Mutating an antibody Fv against an acyl carrier protein

Our target is an acyl carrier protein from Prevotellaceae: MSRQQEIAQIVLEILEEPISEKSINEIINSQNITDMGMTSLNMVMFIVELENKYDCKIDITGLCTKDMHTVAGWCKLIDKVITK

We start from this Fv, numbered sequentially along each chain: VH: EVKLHQSGAELVNPGASVKISCKAPGYWAWFLTEEWVKQRPGHGLEWIGEIGPSSGKTNYNEKFKDKATFTADTSSNTAYMQLSSLTSDDSAVYYCAKLPWVYWGQGTTVTVSS VL: DIELTQSPSSMYASLGERVTITCKASQDVRKVLNWFQQKPGKSPKTLIYHTNKLADGVPSRFSGSGSGQDYSLIISSLEFEDMGIYYCLQFYKLPYTFGGGTKLELK

The two are predicted to dock like this:
């Protein structure tokens, strides 16, 4: 499973939505996941789940909000954090 | 350390209104819900309500829905709380915070004169 | 509304002592619970978010645990700077609610 697919699956779990190839691809291709019902609380829980899955600490103060609208943006952030 | 910056202390007459500002740093702040809190001695901390700064969506604690009005200006990363029809019970320190409640403002003291 | 009951309401403790403060919710808050420290004349400072996540810049002697209705803040070895009032907050369900606070004083 690609990192994008892993992150998209976590989005679906936080949103309590069924997980399928179709729904995963819908999340991956979204230009703004907050428009898909992702509340601020959902974003907090999402960040916590990412930290747990990748055993890392995400600096909330350093997030660029526009880049965090997309799975690809989160994927880039995670890749930077775990590579260093 | 990230901190929210609130407007200064207010001394006001009964029946007046005040508007408290809360400025967040950077772009990350616009997607996190802005939270408002009241603190008085003997009454602890009370959640007043919240506003999504980009969406403008609000949730008010029922206790405060006729007292507080929230607005936000995304171009300046600033949220506002207006308190209306002030009485001595409104004398308090008011805080803003950002979900997930990690970032707090320094507080704004409102004193309603007798 | 979800009621949060903190225990104790106040306590004295010695430097180096292990301190435990509890927060009991009237219903399940699904770990969506934070701990704050407040010193006189200052704004609250978040120590722990989401039950057990240490906030940036907070010393590792602070930790949190819990699930369901029962949550704890632990200071492994009390230091001079840890005096103040500690609050819990649930933000799982509206309206968000705070505990009544625990005043921690040096013995």
């Amino acid at each position: 499973m690609s990192r994008q697919q892993e992150i998209a699956q976590i989005v679906l779990e936080i949103l309590e939505e069924p997980i399928s190839e179709k729904s995963i691809n819908e999340i991956i291709n979204s230009q703004n996941i907050t428009d898909m019902g992702m509340t601020s609380l959902n974003m907090v829980m999402f960040i916590v789940e990412l930290e747990n899955k990748y055993d890392c600490k995400i600096d909330i103060t350093g997030l660029c909000t526009k880049d965090m609208h997309t799975v690809a943006g989160w994927c880039k952030l995670i890749d930077k954090v775990i590579t260093k | 350390e990230v901190k929210l910056h609130q407007s200064g202390a207010e001394l006001v007459n009964p029946g007046a209104s005040v508007k408290i500002s809360c400025k967040a740093p950077g772009y990350w702040a616009w997607f996190l819900t802005e939270e408002w809190v009241k603190q008085r001695p003997g009454h602890g901390l009370e959640w007043i309500g919240e506003i999504g700064p980009s969406s403008g969506k609000t949730n008010y604690n029922e206790k405060f829905k006729d007292k507080a009005t929230f607005t936000a200006d995304t171009s300046s990363n600033t949220a506002y709380m207006q308190l209306s029809s002030l009485t001595s019970d409104d004398s308090a320190v008011y805080y803003c915070a950002k979900l997930p409640w990690v970032y707090w403002g320094q507080g704004t003291t409102v004193t309603v004169s007798s | 509304d979800i009621e949060l009951t903190q225990s104790p309401s106040s306590m004295y403790a010695s430097l180096g002592e292990r301190v435990t403060i509890t927060c009991k919710a009237s219903q399940d808050v699904r770990k969506v619970l934070n701990w704050f420290q407040q010193k006189p004349g200052k704004s609250p400072k978040t120590l722990i978010y989401h039950t057990n996540k240490l906030a940036d810049g907070v010393p590792s002697r602070f930790s949190g645990s819990g699930s369901g209705q029962d949550y704890s803040l632990i200071i492994s070895s009390l230091e001079f700077e840890d005096m103040g009032i500690y609050y819990c907050l649930q933000f799982y369900k509206l309206p968000y609610t705070f505990g009544g606070g625990t005043k921690l004083e040096l013995k």

All the structures and outcomes here are model predictions, untested by experiment.

1. We begin with heavy p.Trp28Thr + p.Ser54Glu. Trp28, in CDR-H1, rests against target Thr61, while Ser54, in CDR-H2, has no lasting contact. The result is a predicted gain, and this mutant becomes the current lead. Thr28 hydrogen-bonds to the backbone of target Thr61, and Glu54 grazes target Thr65 and His69. A small polar side chain may suit this target loop, though either mutation could be responsible.

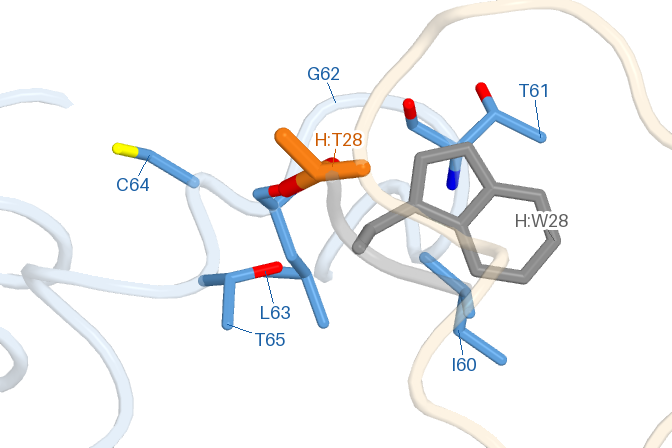
Heavy p.Trp28Thr is shown beside target Ile60 through Thr65, with the old side chain gray, the new one orange and the target blue. Only one of the repeated predictions is pictured each time, with dashes for its possible hydrogen bonds; the text goes by what most predictions agree on, which may be fewer bonds.

2. Next comes heavy p.Gly52Leu + p.Trp101Phe, in CDR-H2 and CDR-H3, where neither original residue steadily touches the target. The pair ranks better and is carried forward. The new side chains make no steady contact either, but backbone hydrogen bonds appear from heavy Thr28 and Trp30 to target Thr65, and from heavy Phe31 to target Ser40. This suggests an indirect effect on how CDR-H1 sits.

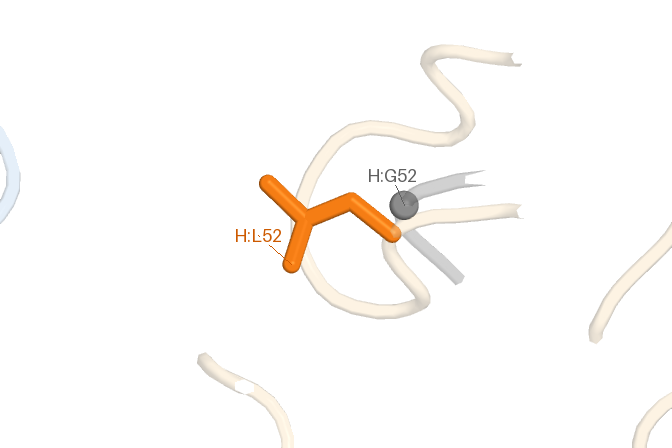
Heavy p.Gly52Leu is shown, with no target residue close enough to draw.

3. Now consider heavy p.Phe31Lys + light p.Asp56Tyr. Besides its backbone bond, Phe31 packs against target Met43, Thr65 and Met68; Asp56, in CDR-L2, lies near the like-charged target Asp59. Predicted binding is far weaker, so the current lead stands. The mutant cannot be placed reliably on the target. A charge among methionines is plausibly costly, but the two mutations are not separated here.

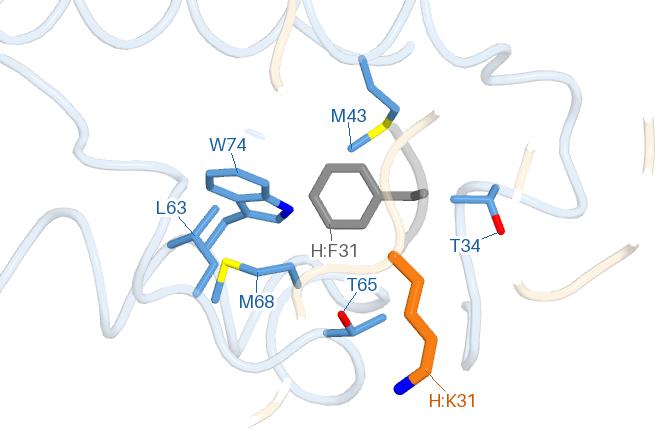
Heavy p.Phe31Lys is overlaid on the earlier pose, near target Met43, Thr65, Met68 and Trp74.

4. Heavy p.Ala29Ser adds a hydroxyl to a CDR-H1 residue that just brushes target Ile60, Leu63 and Thr65. It scores far below the current lead. No dependable arrangement of the complex emerges, so contacts cannot explain the loss. Perhaps the loop needs a small nonpolar residue here to hold its shape.

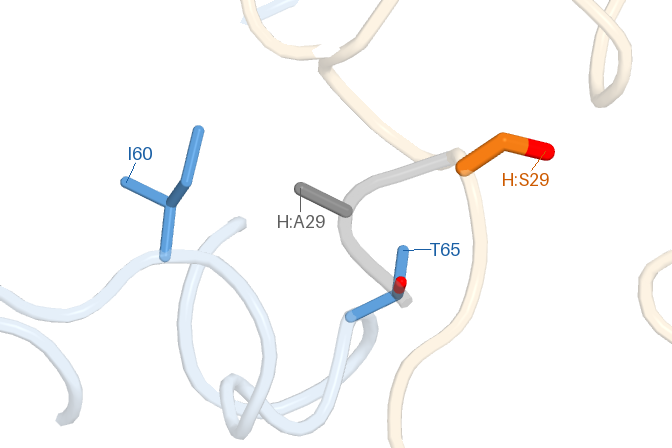
Heavy p.Ala29Ser appears with target Ile60 and Thr65.

5. Heavy p.Phe31Tyr alters only the ring that lies against target Met43, Thr65 and Met68. The calculation strongly disfavors it. The mutant's position on the target is uncertain, but we can infer that this largely hydrophobic patch has little tolerance for extra length or polarity, which would also fit the lysine mutant.

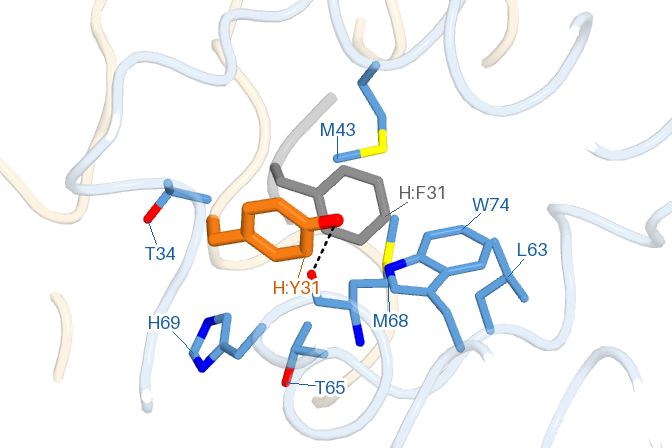
Heavy p.Phe31Tyr is drawn among target residues including Met43, Met68, His69 and Trp74.

6. Light p.Asp56Glu lengthens the acidic side chain near target Asp59 by one carbon. We see a large predicted loss against the current lead. The model settles on no convincing complex to inspect. Glutamate might bring the negative charges closer, or, since tyrosine here also belongs to a disfavored mutant, the position may need a short side chain.

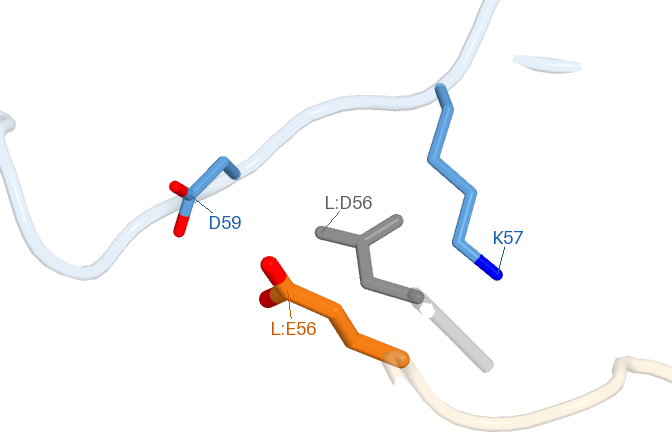
Light p.Asp56Glu is shown with target Lys57 and Asp59.

7. Take heavy p.Thr33Asp + p.Tyr103His. Thr33, in CDR-H1, touches target Ser40 and hydrogen-bonds to it through backbone and side chain; Tyr103, in CDR-H3, leans on target Thr61. The mutant ranks far worse than the current lead. Its docking is unresolved. A charge at the snug serine contact or a smaller, more polar ring could each be to blame.

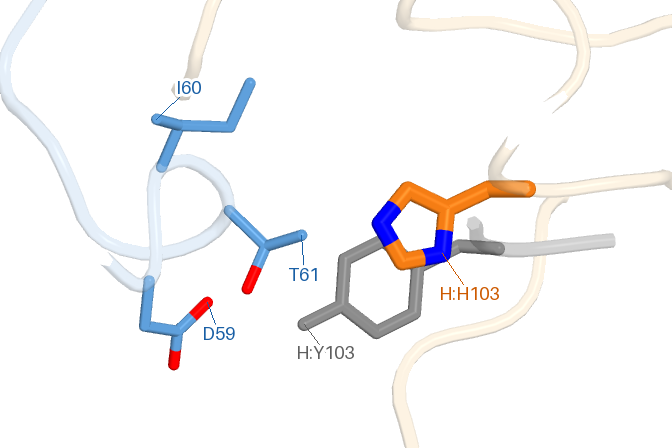
Heavy p.Tyr103His appears beside target Asp59, Ile60 and Thr61.

8. In heavy p.Tyr27Trp + light p.Tyr92Phe, both tyrosines start with only glancing contacts: Tyr27, in CDR-H1, with target Thr61 through Cys64, and Tyr92, in CDR-L3, with target Leu41. Predicted binding is much weaker than the current lead's. Trp27 packs against target Thr61, while Phe92 has no stable contact. Heavy Trp30 reaches target His69, but it and heavy Thr28 lose their backbone bonds to target Thr65. The bulkier ring may displace CDR-H1, although the light mutation could contribute.

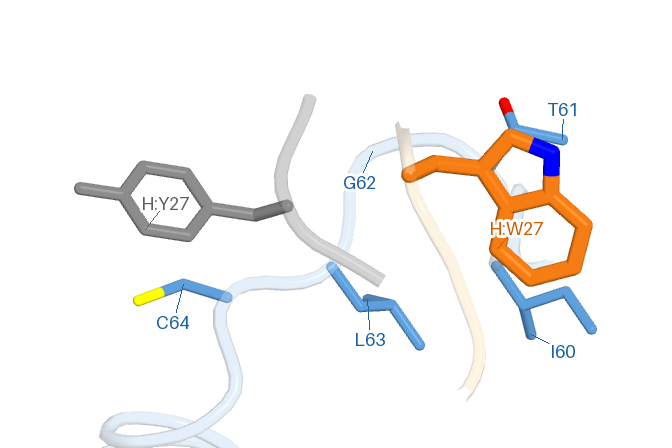
Heavy p.Tyr27Trp is drawn along target Ile60 through Cys64.

9. Heavy p.Tyr27Ile + p.Phe31Gln replaces both the ring skimming that target loop and the ring against the target's methionines. This mutant scores far below the current lead. Ile27 makes no steady contact, and Gln31 touches and hydrogen-bonds to target Thr65 but leaves the methionines. Light Lys53 also loses its salt bridge to target Glu51, despite new light-chain packing on target Val44 and Val48. Lost hydrophobic contact at heavy position 31 is a likely contributor.

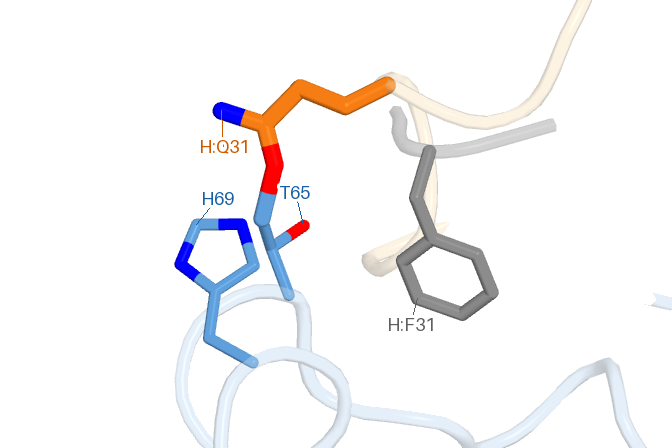
Heavy p.Phe31Gln is shown with target Thr65 and His69, the old binder overlaid on the new pose.

10. Heavy p.Leu99Tyr changes a CDR-H3 residue that sits against target Ser40 and Val44. It is favored by the calculation and becomes the current lead. Tyr99 keeps target Val44 and reaches Ile47 and Ile60. Elsewhere, heavy Leu32 meets target Met43, light Tyr49 meets target Val48, and light Arg30 forms a salt bridge with target Glu16, while heavy Phe31 loses its backbone bond to target Ser40. Tyrosine's reach probably lets it cover more of the hydrophobic surface.

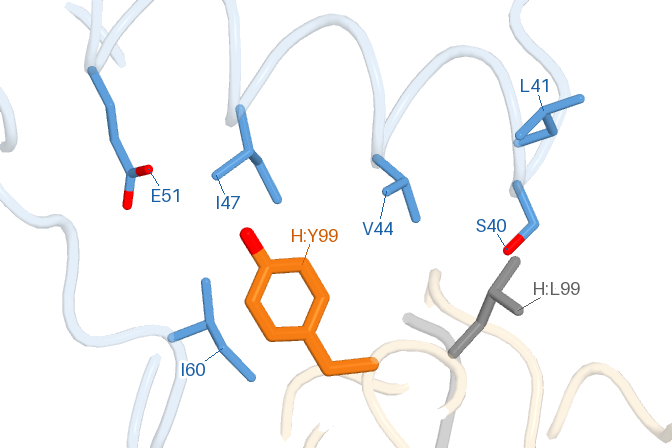
Heavy p.Leu99Tyr appears with target residues including Ser40, Val44, Ile47 and Ile60.

11. Heavy p.Tyr99Phe + p.Tyr103Phe removes the hydroxyls from two rings that touch target Ile60, with Tyr99 also on target Val44 and Ile47. The predicted loss is large, and both tyrosines stay. Phe99 shifts to target Ser40, Leu41 and Val44, while Phe103 contacts target Ile60 and Thr61. CDR-H1 loses contacts with target Met43, Leu63 and Trp74. Aromatic rings alone seem insufficient; one or both hydroxyls may help set the binding geometry.

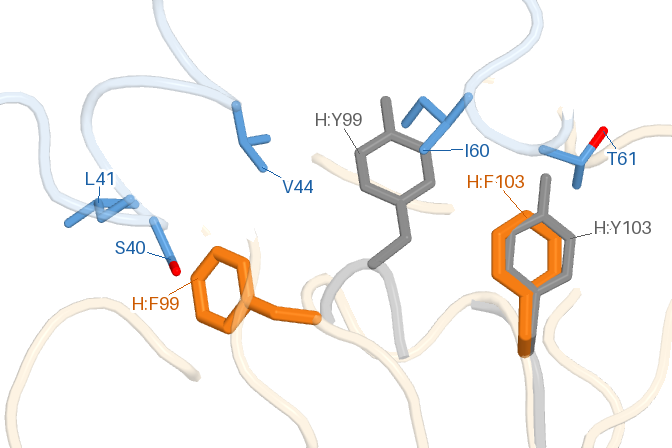
Heavy p.Tyr99Phe + p.Tyr103Phe is shown with target Ser40, Leu41, Val44, Ile60 and Thr61, the old binder overlaid on the new pose.

12. Heavy p.Lys57Ser removes a CDR-H2 charge that has no regular partner on the target. Predicted binding is essentially unchanged, and we keep the current lead. Serine finds no partner either, which probably explains the indifference.

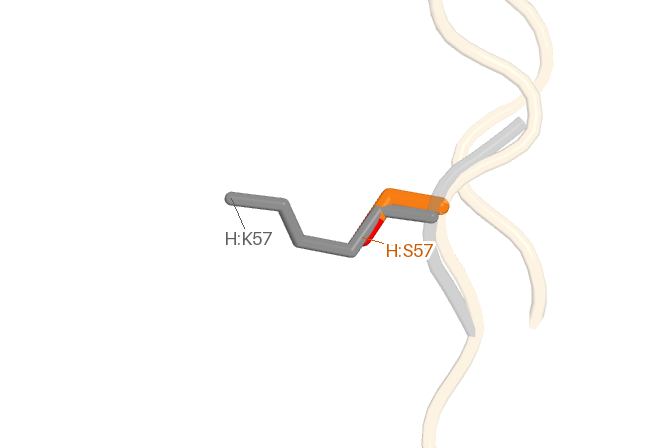
Heavy p.Lys57Ser is shown, with no target residue in drawing range.

13. Heavy p.Lys57Ser + light p.Tyr96Phe pairs that mutation with one in CDR-L3, where Tyr96 also lacks steady target contact. The mutant ranks about level with the current lead and is not kept. Neither new residue engages the target, and a hydrogen bond gained between heavy Thr33 and target Ser40 brings no evident benefit.

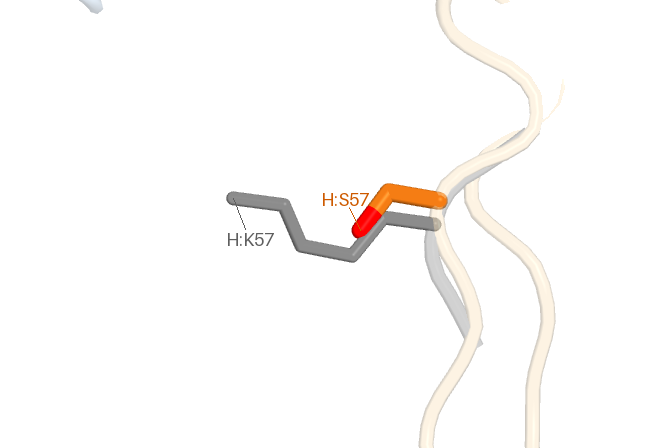
Heavy p.Lys57Ser from this pair is drawn without any nearby target residue.

14. Light p.Ala55Trp + p.Tyr96Phe changes CDR-L2 and CDR-L3 residues that make no persistent target contact. The calculation shows no real preference, so the current lead stays. Both replacements remain unengaged. Light Asp56 loses its salt bridge to target Lys57, and light Lys53 nears that same positive charge, while heavy Thr33 gains a hydrogen bond to target Ser40. These shifts may offset each other.

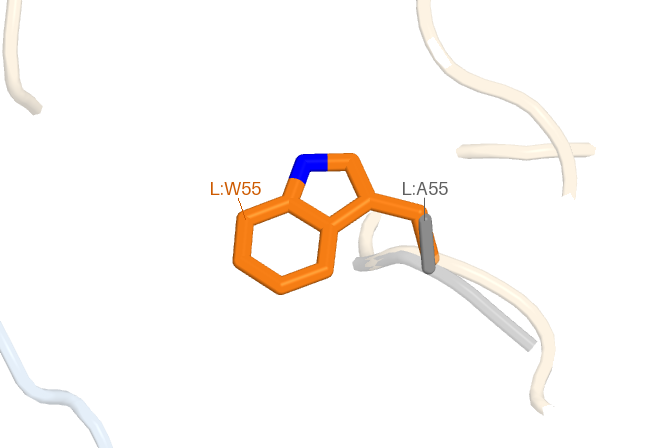
Light p.Ala55Trp is shown, with the target too distant to draw.

15. With heavy p.Lys57Ser + light p.Leu94Pro, in CDR-H2 and CDR-L3, neither original residue holds on to the target. The mutant scores about the same as the current lead and is set aside. Serine and proline make no steady contact, though light Val32 now rests on target Leu41. The mutations are probably too peripheral to matter much.

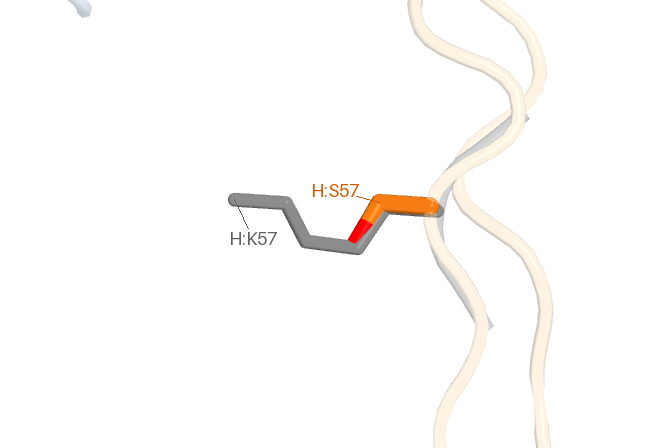
Heavy p.Lys57Ser appears in close-up, with no target residue near enough to include.

The best design overall is mutant 10, carrying heavy p.Trp28Thr + p.Gly52Leu + p.Ser54Glu + p.Leu99Tyr + p.Trp101Phe and an unchanged light chain. It ranks far better than the start, and its interface is predicted with moderate confidence.

Here is its sequence: VH: EVKLHQSGAELVNPGASVKISCKAPGYTAWFLTEEWVKQRPGHGLEWIGEILPESGKTNYNEKFKDKATFTADTSSNTAYMQLSSLTSDDSAVYYCAKYPFVYWGQGTTVTVSS VL: DIELTQSPSSMYASLGERVTITCKASQDVRKVLNWFQQKPGKSPKTLIYHTNKLADGVPSRFSGSGSGQDYSLIISSLEFEDMGIYYCLQFYKLPYTFGGGTKLELK

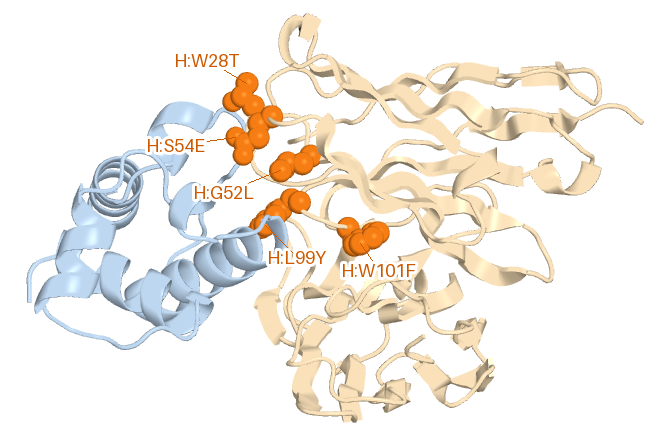
The whole final complex is shown with the target pale blue, the binder pale orange and the side chains that differ from the start as orange spheres.

So what does this target want? The predictions favor hydrophobic coverage by particular aromatic residues: phenylalanine at heavy 31, against target Met43, Leu63, Met68 and Trp74, and tyrosine at heavy 99, across target Val44, Ile47 and Ile60. Single mutations support both choices, as they do keeping alanine at heavy 29 and aspartate at light 56, which pairs with target Lys57 in the best design.

With less direct evidence, the predictions favor polar contacts around that core. Small hydrogen-bonding threonines at heavy 28 and 33 meet the target's Leu63 to Thr65 stretch and Ser40, respectively, while heavy Glu54 meets target His69 and light Lys53 pairs with target Glu51. They also favor keeping the tyrosines at heavy 27 and 103 against target Ile60, though these are changed only in double mutants. They disfavor added polarity at heavy 29 or 31 and a longer side chain at light 56, and they show little to gain from the mutations tried at heavy 57 or light 55, 94 and 96.